# Designing a minibinder for pyridoxine/pyridoxamine 5'-phosphate oxidase

The target is pyridoxine/pyridoxamine 5'-phosphate oxidase from Alphaproteobacteria. Its site combines an arginine-rich patch, a partly hydrophobic helix and neighbouring strands and loops, which a 71-residue binder meets with its second and third helices and its tail. All structures and binding outcomes here are predictions, and none has been measured.

Target sequence: MSETSKDANLSAETNPGKKAAGPPLLGCYDDLDGSCTHAWALLARGVKDRRSPFHTPSVATITPHGFPEIRTVVLRACDTDAHNLRFHTDTRSGKIADIQQNPNASLHFYDHGAKIQLRVRARLELLTGNAYDAAWNATRPMSRECYQVTQSPGSPLSVPSDVVFDADATNDGADHFAPVIAHVQQIEWLYLAARGHRRAIFDFTTPEPQHNWLVP

Starting binder: SFQAFKKRHSPPAQQVLQRGFDRYQQAVADAREFPDDDPLGLDLEGQLVALDADFDESAYDFLETWRESRH

Co-folded model of the target and the binder:
């Protein structure tokens, strides 16, 4: 793994004469429908490009006691026509109890370089049947070992190295694999442009999607 | 190097990375011993490039899966 360490460019913030050198405005700055298309293009790129900050969004779920829980997931798929996203988890994760009790969730995407935030409202669904099989069959053997850990995620551990893998795991650990589809209901798009911020909401819950500019 | 890469990660992740690397090394040894058995018809150099790329992709995917499955 070769990743170049990058210094924070604090000098740009302490040099007032350089503030105008920010990134160029998006072509969709004044184009509401274009901004929606751009949001989905970023999500689709987030699936394919590990360097995209959209590759590792946060997902918030609601516990049975009504408390919000949030954690990072990996964006595994994006269907721009069906308006759904996919991530994967472990059946023993607290997320599963949350999703089964209350399928409402939020996903948060932020790219500080592009200055774009997406706040996604979705309904989560655990995949079963053929969709489950397809996702599991595509999972690489090394990655399947994550589902062969004997201890549930978040369970107590005396020392950090005491993680135990089950060498005899049934079907390589498939019983612990939980692909989750997010049926997107809304996307709130925020663009932090130096020239003036833009905020919009895209609603996919009606037969004809409703898009609106919002006050930033 | 692989060892420097592996050492950046938690001990349980290191175990998985090491098992994957051992399988990759075995596949390289097999390709060097029987280079004409490649089902894709690649020469040895092409086989070694493909094996290296497959291991790299598997290792990165595992590390991401480790994060998402253990959160």
């Amino acid at each position: 793994m070769s990743e170049t360490s990058k210094d924070a460019n604090l000098s740009a913030e302490t040099n007032p004469g350089k503030k105008a050198a920010g990134p160029p405005l998006l072509g969709c700055y004044d184009d509401l429908d274009g901004s929606c298309t751009h949001a989905w293009a970023l999500l689709a790129r987030g699936v394919k490009d590990r360097r995209s900050p959209f590759h590792t969004p946060s997902v918030a779920t609601i516990t049975p006691h009504g408390f919000p829980e949030i954690r990072t997931v990996v964006l595994r798929a994006c269907d721009t026509d069906a308006h759904n996203l996919r991530f994967h988890t472990d059946t023993r994760s607290g997320k599963i109890a949350d999703i089964q009790q209350n399928p409402n969730a939020s996903l948060h995407f932020y790219d500080h370089g592009a200055k774009i935030q997406l706040r996604v409202r979705a309904r989560l669904e655990l995949l079963t049947g053929n969709a489950y099989d397809a996702a599991w069959n595509a999972t690489r053997p090394m990655s399947r070992e994550c589902y062969q850990v004997t201890q549930s995620p978040g369970s107590p551990l005396s020392v950090p190295s005491d993680v135990v893998f089950d060498a005899d795991a049934t079907n390589d650990g498939a019983d612990h694999f939980a692909p989750v589809i997010a049926h997107v209901q809304q996307i709130e798009w925020l663009y932090l442009a130096a020239r003036g911020h833009r905020r919009a909401i895209f609603d996919f819950t009606t037969p004809e999607p409703q898009h609106n500019w919002l006050v930033p | 190097s692989f060892q420097a890469f592996k050492k950046r990660h938690s001990p349980p992740a290191q175990q998985v990375l090491q098992r994957g690397f051992d399988r990759y090394q075995q596949a390289v040894a097999d390709a060097r011993e029987f280079p004409d058995d490649d089902p894709l018809g690649l020469d040895l150099e092409g086989q070694l490039v493909a094996l290296d790329a497959d291991f790299d992709e598997s290792a990165y995917d595992f590390l991401e899966t480790w994060r998402e499955s253990r959160h």

Substitutions always refer to the binder, and each round is compared with the best design so far.

## The arginine patch and the tail

Round 1. Is the variant with Leu17→Met, Glu57→His and Asp61→Tyr predicted to be the better binder?

Result: No, it is predicted to be far worse, with no reliable placement on the target. Glu57 and Asp61 form salt bridges with target Arg50 and Arg76 respectively, whereas Leu17 only grazes target Met142. Removing acids from this positive patch is the likeliest cause.

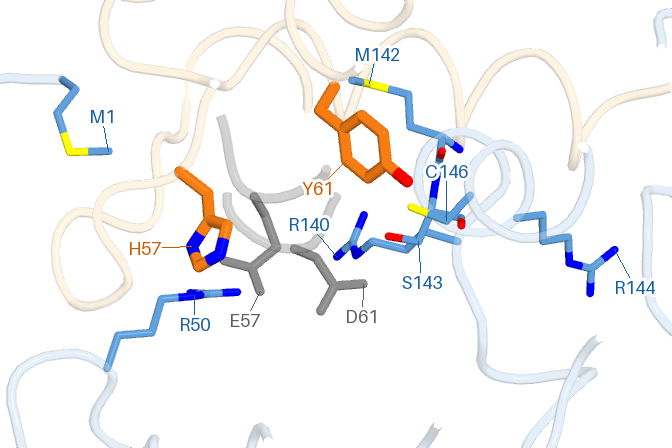
Asp61→Tyr and Glu57→His, overlaid on the earlier pose near target Arg50, Arg140 and Ser143, with old side chains gray, new ones orange and target residues blue. Throughout, dashed lines are the polar contacts of just the one model drawn; the text goes by what most predictions agree on, which may be fewer bonds.

Round 2. Do Glu68→Asp and Ser69→Asp make the modelled binder stickier?

Result: Yes, it is predicted to be stickier, and both are kept. Ser69 only rested on target Tyr147. Asp69 takes over Glu68's salt bridge to target Arg76 and hydrogen-bonds through its backbone to target Thr89, while Asp68 lies along target Thr72, Val73 and Val74. Binder Glu64 also reaches that arginine, so fuller charge pairing may explain the gain.

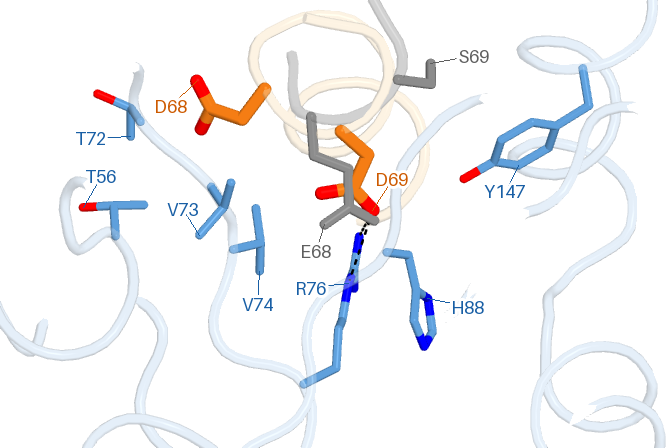
Glu68→Asp and Ser69→Asp beside target Thr72, Val74, Arg76 and His88.

## Around the target's Met142 helix

Round 3. Are Gln15→Leu, Glu57→Asn and Ser58→Thr predicted to bring a gain in affinity?

Result: No, predicted affinity falls sharply. Leu15 gives up glutamine's contact with target Phe165, and neutral Asn57 loses the salt bridge to target Arg50. Thr58 preserves the hydrogen bond to target Arg140, making it a less obvious suspect, although binder Phe55 leaves target Met142.

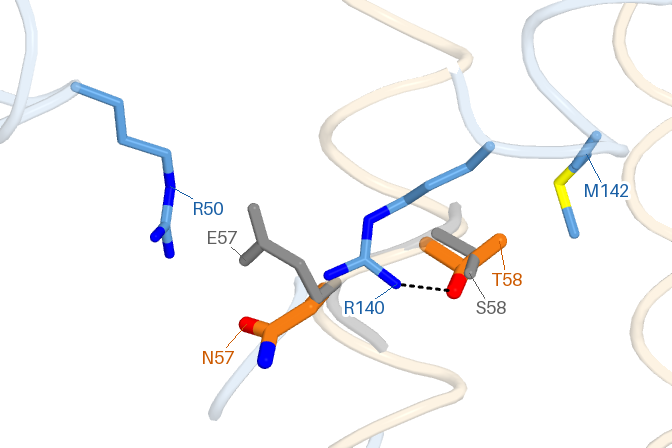
Ser58→Thr and Glu57→Asn near target Arg50, Arg140 and Met142.

Round 4. With Leu17→Tyr and Ala59→Gly, is the binder expected to bind more tightly?

Result: No, predicted binding is much weaker, and no dependable pose emerges. Both original residues merely brush target Met142, so contacts explain little. Glycine may destabilize the third helix, or tyrosine may crowd the fold.

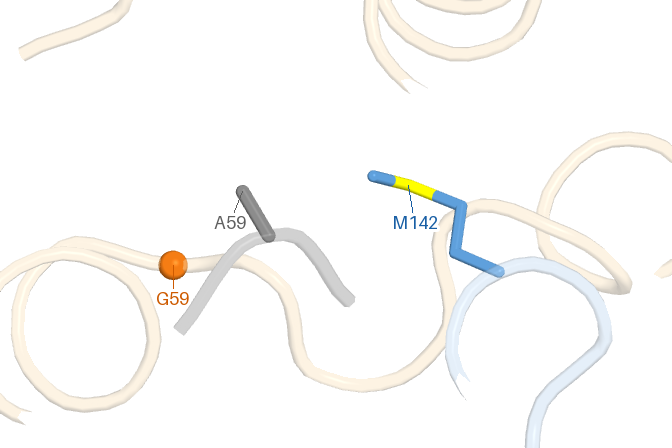
Ala59→Gly, overlaid on the earlier pose beside target Met142.

Round 5. Do Ala59→Val, Tyr60→Leu and His71→Asn reduce the predicted hold on the target?

Result: No, the modelled hold becomes firmer, and all three are kept. Valine presses against target Met142, which alanine scarcely reached, while Leu60 rests on target Arg50 as tyrosine did. Asn71 retains the backbone hydrogen bond to target Lys95 and adds one to the backbone of target Thr72. These gains plausibly outweigh the packing lost by binder Phe55 and Phe62, though none can be credited alone.

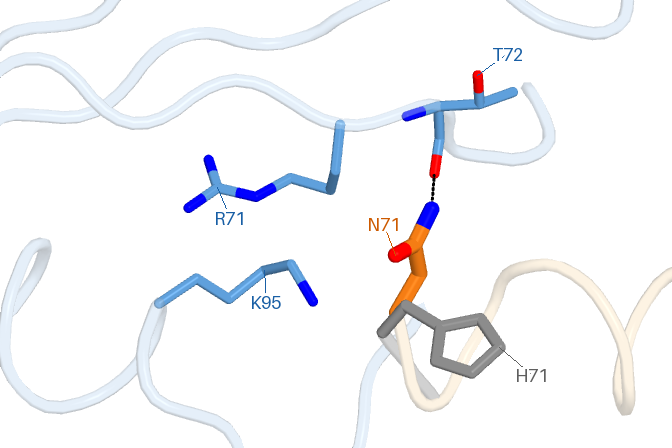
His71→Asn with target Arg71, Thr72 and Lys95.

Round 6. In the model, do Arg23→Trp and Trp66→Val tighten or loosen the complex?

Result: They loosen the modelled complex greatly. Trp23 exchanges a salt bridge with target Glu145 for packing on target Pro141 and Met142. Trp66 spanned target Cys146, Val149 and Phe165, but the small valine reaches only the cysteine. Binder Pro11 and Gln15 also lose contact, suggesting that the large ring helps seat the second helix.

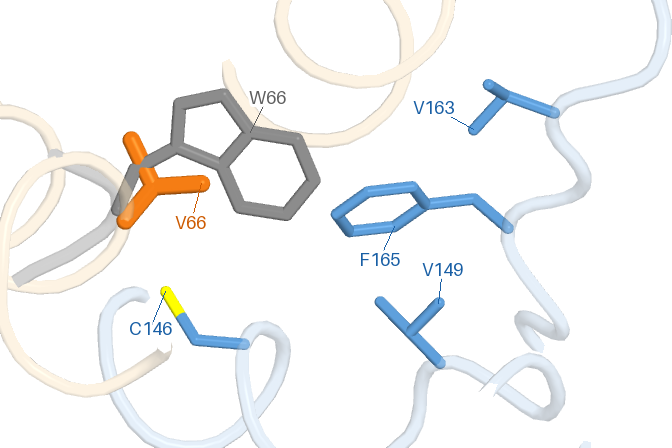
Trp66→Val near target Cys146, Val149 and Phe165.

## Target Arg50, Glu145 and their neighbours

Round 7. Is the variant with Arg19→Phe, Arg23→Lys and Glu64→Lys predicted to bind better?

Result: No, it is predicted to be far worse and cannot be placed with confidence. Arg19 and Arg23 pair with target Glu145, and Glu64 with target Arg50 and Arg76. Lys23 stays positive, but Phe19 has no charge and Lys64 probably repels the arginines.

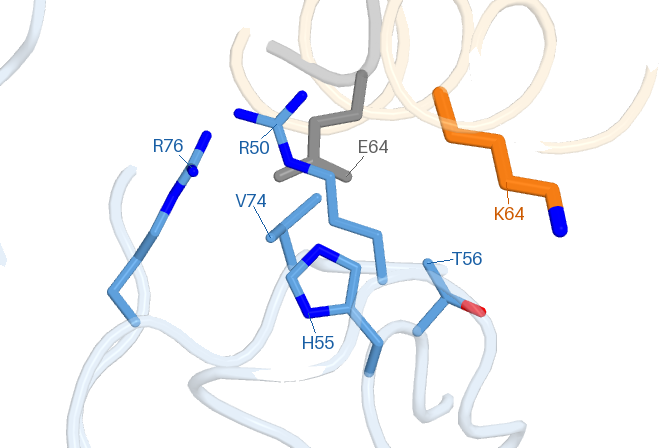
Glu64→Lys near target Arg50, His55 and Arg76.

Round 8. Do Leu17→Tyr and Leu60→Arg make the modelled binder stickier?

Result: No, it is predicted to be less sticky. Arg60 still lies against target Arg50, but now brings like charges together, a likely penalty. Binder Gln15 also leaves target Phe165. Tyr17 skims target Met142 as leucine did, so this tyrosine does not always prevent a defined pose.

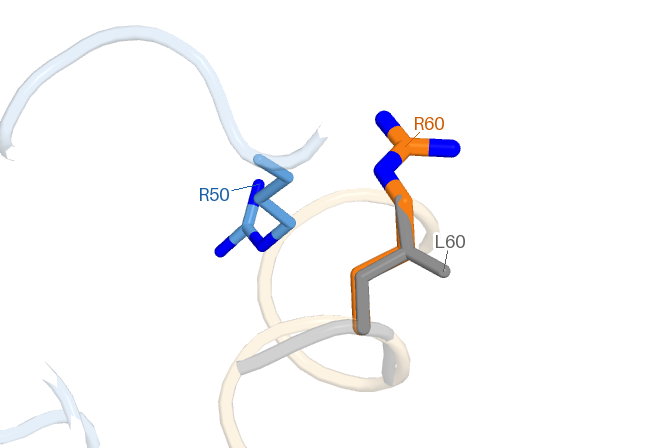
Leu60→Arg beside target Arg50.

Round 9. Should Phe62→Tyr and Glu64→Arg be expected to improve affinity?

Result: No, predicted affinity drops steeply, leaving no trustworthy pose. As in round 7, a positive residue replaces the acid facing target Arg50 and Arg76. Tyrosine also adds a hydroxyl where Phe62 meets target Met142 and Cys146, which may suit that nonpolar surface poorly.

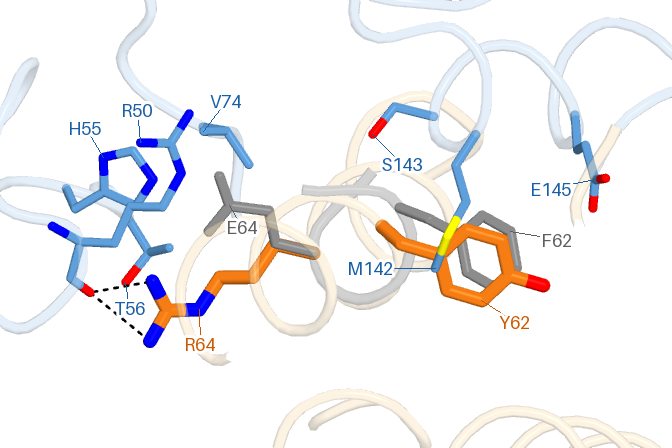
Glu64→Arg and Phe62→Tyr near target Arg50, His55, Met142 and Ser143.

Round 10. With Leu60→Tyr and Phe62→Ile, is binding predicted to be tighter?

Result: No, predicted binding is far weaker, and the placement is uncertain. Tyr60 was compatible with a defined pose in earlier designs, so suspicion falls on Ile62. Its shorter, branched side chain probably cannot cover target Met142 and Cys146 as the flat ring does.

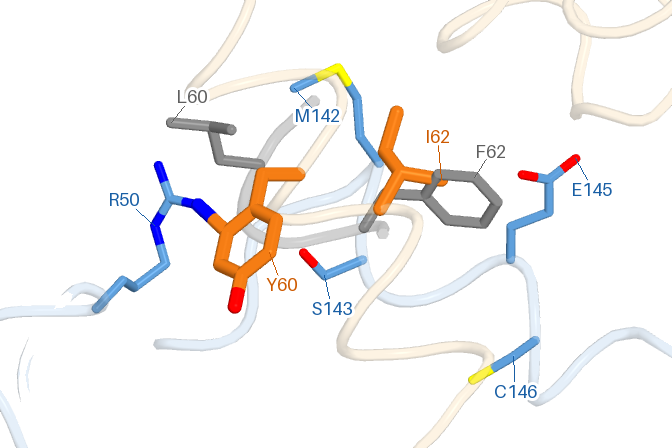
Phe62→Ile and Leu60→Tyr near target Arg50, Met142 and Cys146.

Round 11. Do Asp61→Gln and Asn71→His reduce the predicted hold?

Result: Yes, the modelled hold is reduced. Gln61 hydrogen-bonds to target Ser143 and the backbone of target Ala138 and Arg140, but loses aspartate's salt bridges to target Arg50 and Arg76. His71 gives up the bond to target Thr72 and gains one to target Ser93. Neutral hydrogen bonds seem an incomplete replacement for charge pairing.

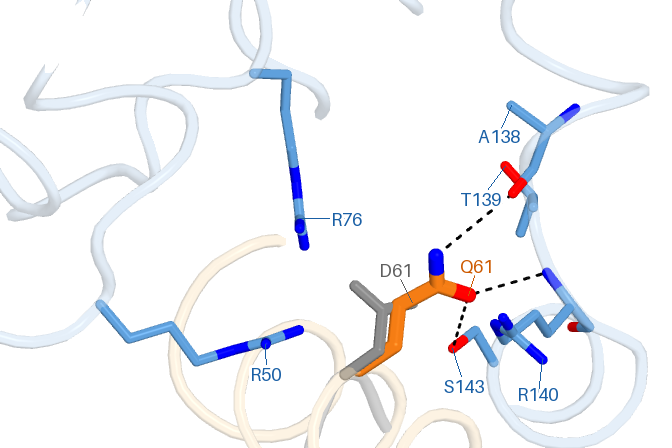
Asp61→Gln among target Arg50, Arg76, Ala138, Arg140 and Ser143.

Round 12. In the model, do Glu64→Asp, Trp66→Leu and Asp68→Glu tighten or loosen the complex?

Result: They loosen the modelled complex considerably. The shorter Asp64 still pairs with target Arg50 but no longer with Arg76. Leu66, like valine before it, misses target Val149 and Phe165, and the second helix again sheds contacts. Glu68 keeps aspartate's partners, so the lost reach at 64 and 66 is the likelier explanation.

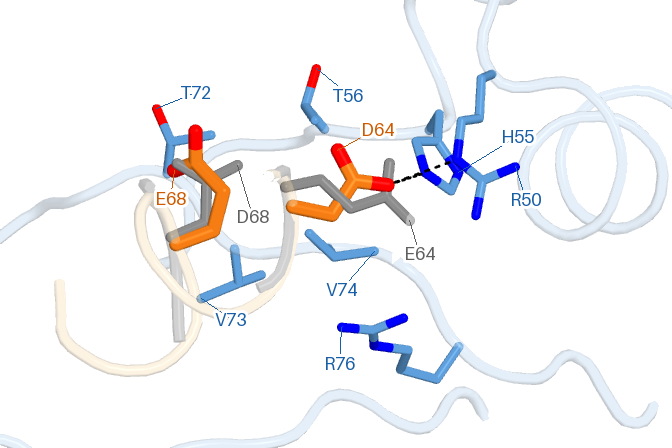
Glu64→Asp and Asp68→Glu near target Arg50, His55, Val74 and Arg76.

Round 13. Is the variant with Arg19→Glu and Leu60→Ser predicted to be the better binder?

Result: No, it is predicted to be far worse, with no convincing pose. Glu19 would turn a salt bridge with target Glu145 into repulsion, and serine offers little surface to lay against target Arg50. Either could contribute.

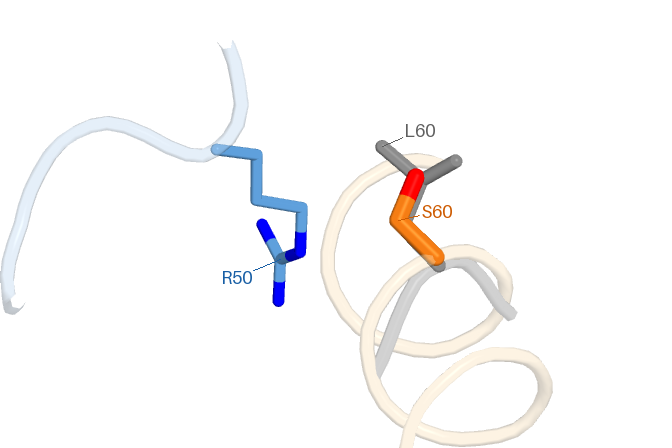
Leu60→Ser near target Arg50.

## The tail and the loops around target Asp90

Round 14. Do Glu57→Ala and Asp69→Val make the modelled binder stickier?

Result: No, it is predicted to be less sticky. Ala57 loses the salt bridge to target Arg50. Val69 makes only glancing contacts, abandoning aspartate's salt bridge to target Arg76 and its hydrogen bonds to target Thr89, Asp90 and Tyr147. Binder Glu64 also parts from that arginine, suggesting that Asp69 helps organize this polar region.

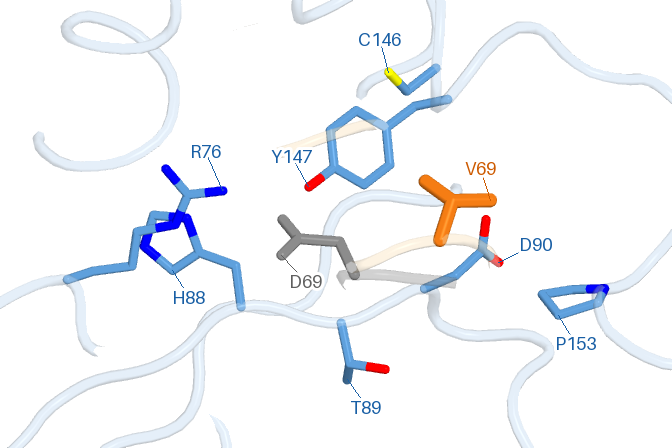
Asp69→Val near target Arg76, His88, Thr89, Asp90 and Tyr147.

Round 15. Are Asp54→Lys, Glu57→Asp and Arg70→Asn predicted to bring a gain in affinity?

Result: No, predicted affinity is reduced. Lys54 loses the salt bridge to target Arg140, although Asp57 now pairs with both that residue and target Arg50. Asn70 lacks arginine's salt bridge to target Asp90 and its hydrogen bonds to the backbone of target Cys146 and Gln151. These losses probably outweigh any relief from removing a positive charge near target Arg92.

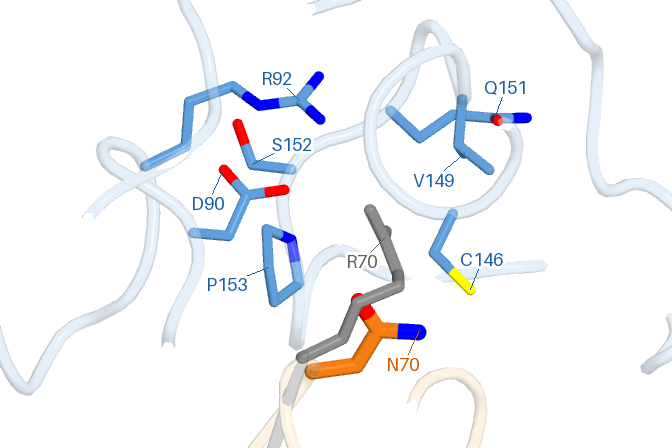
Arg70→Asn near target Asp90, Arg92, Cys146, Gln151 and Pro153.

## What this target wants from a binder

The best design comes from round 5 and carries Ala59→Val, Tyr60→Leu, Glu68→Asp, Ser69→Asp and His71→Asn. It is predicted to bind far better than the starting binder, with a confidently modelled interface.

Final binder: SFQAFKKRHSPPAQQVLQRGFDRYQQAVADAREFPDDDPLGLDLEGQLVALDADFDESVLDFLETWRDDRN

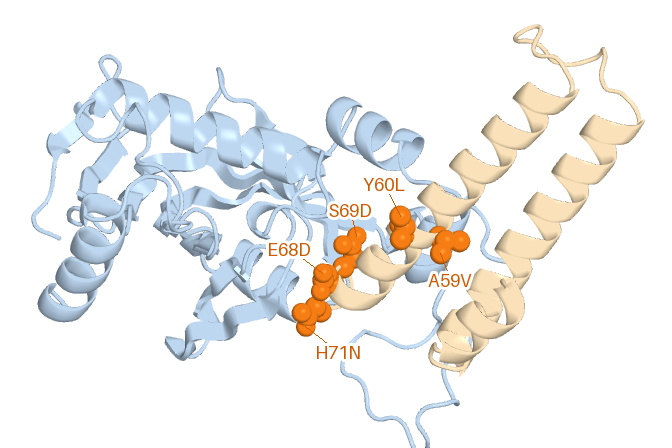
The whole final complex, with the target pale blue, the binder pale orange and side chains that differ from the start as orange spheres.

Because substitutions always came in groups, preferences at single positions are inferences. The predictions favor acids at binder positions 54, 57, 61, 64 and 69, facing target Arg50, Arg76 and Arg140, with glutamate's length at 64. They favor arginines at 19 and 23 for target Glu145, and at 70 for target Asp90.

For packing, they favor Phe62 and Trp66 over the surface formed by target Met142, Cys146, Val149 and Phe165, with Val59 on the methionine and an uncharged, sizeable residue such as Leu60 against target Arg50. Asp68 and Asn71 suit the target strand around Thr72.

The predictions argue against neutralizing or reversing the paired charges, adding positive residues beside the arginine patch, shrinking the aromatic side chains at 62 and 66, and possibly placing glycine in the third helix.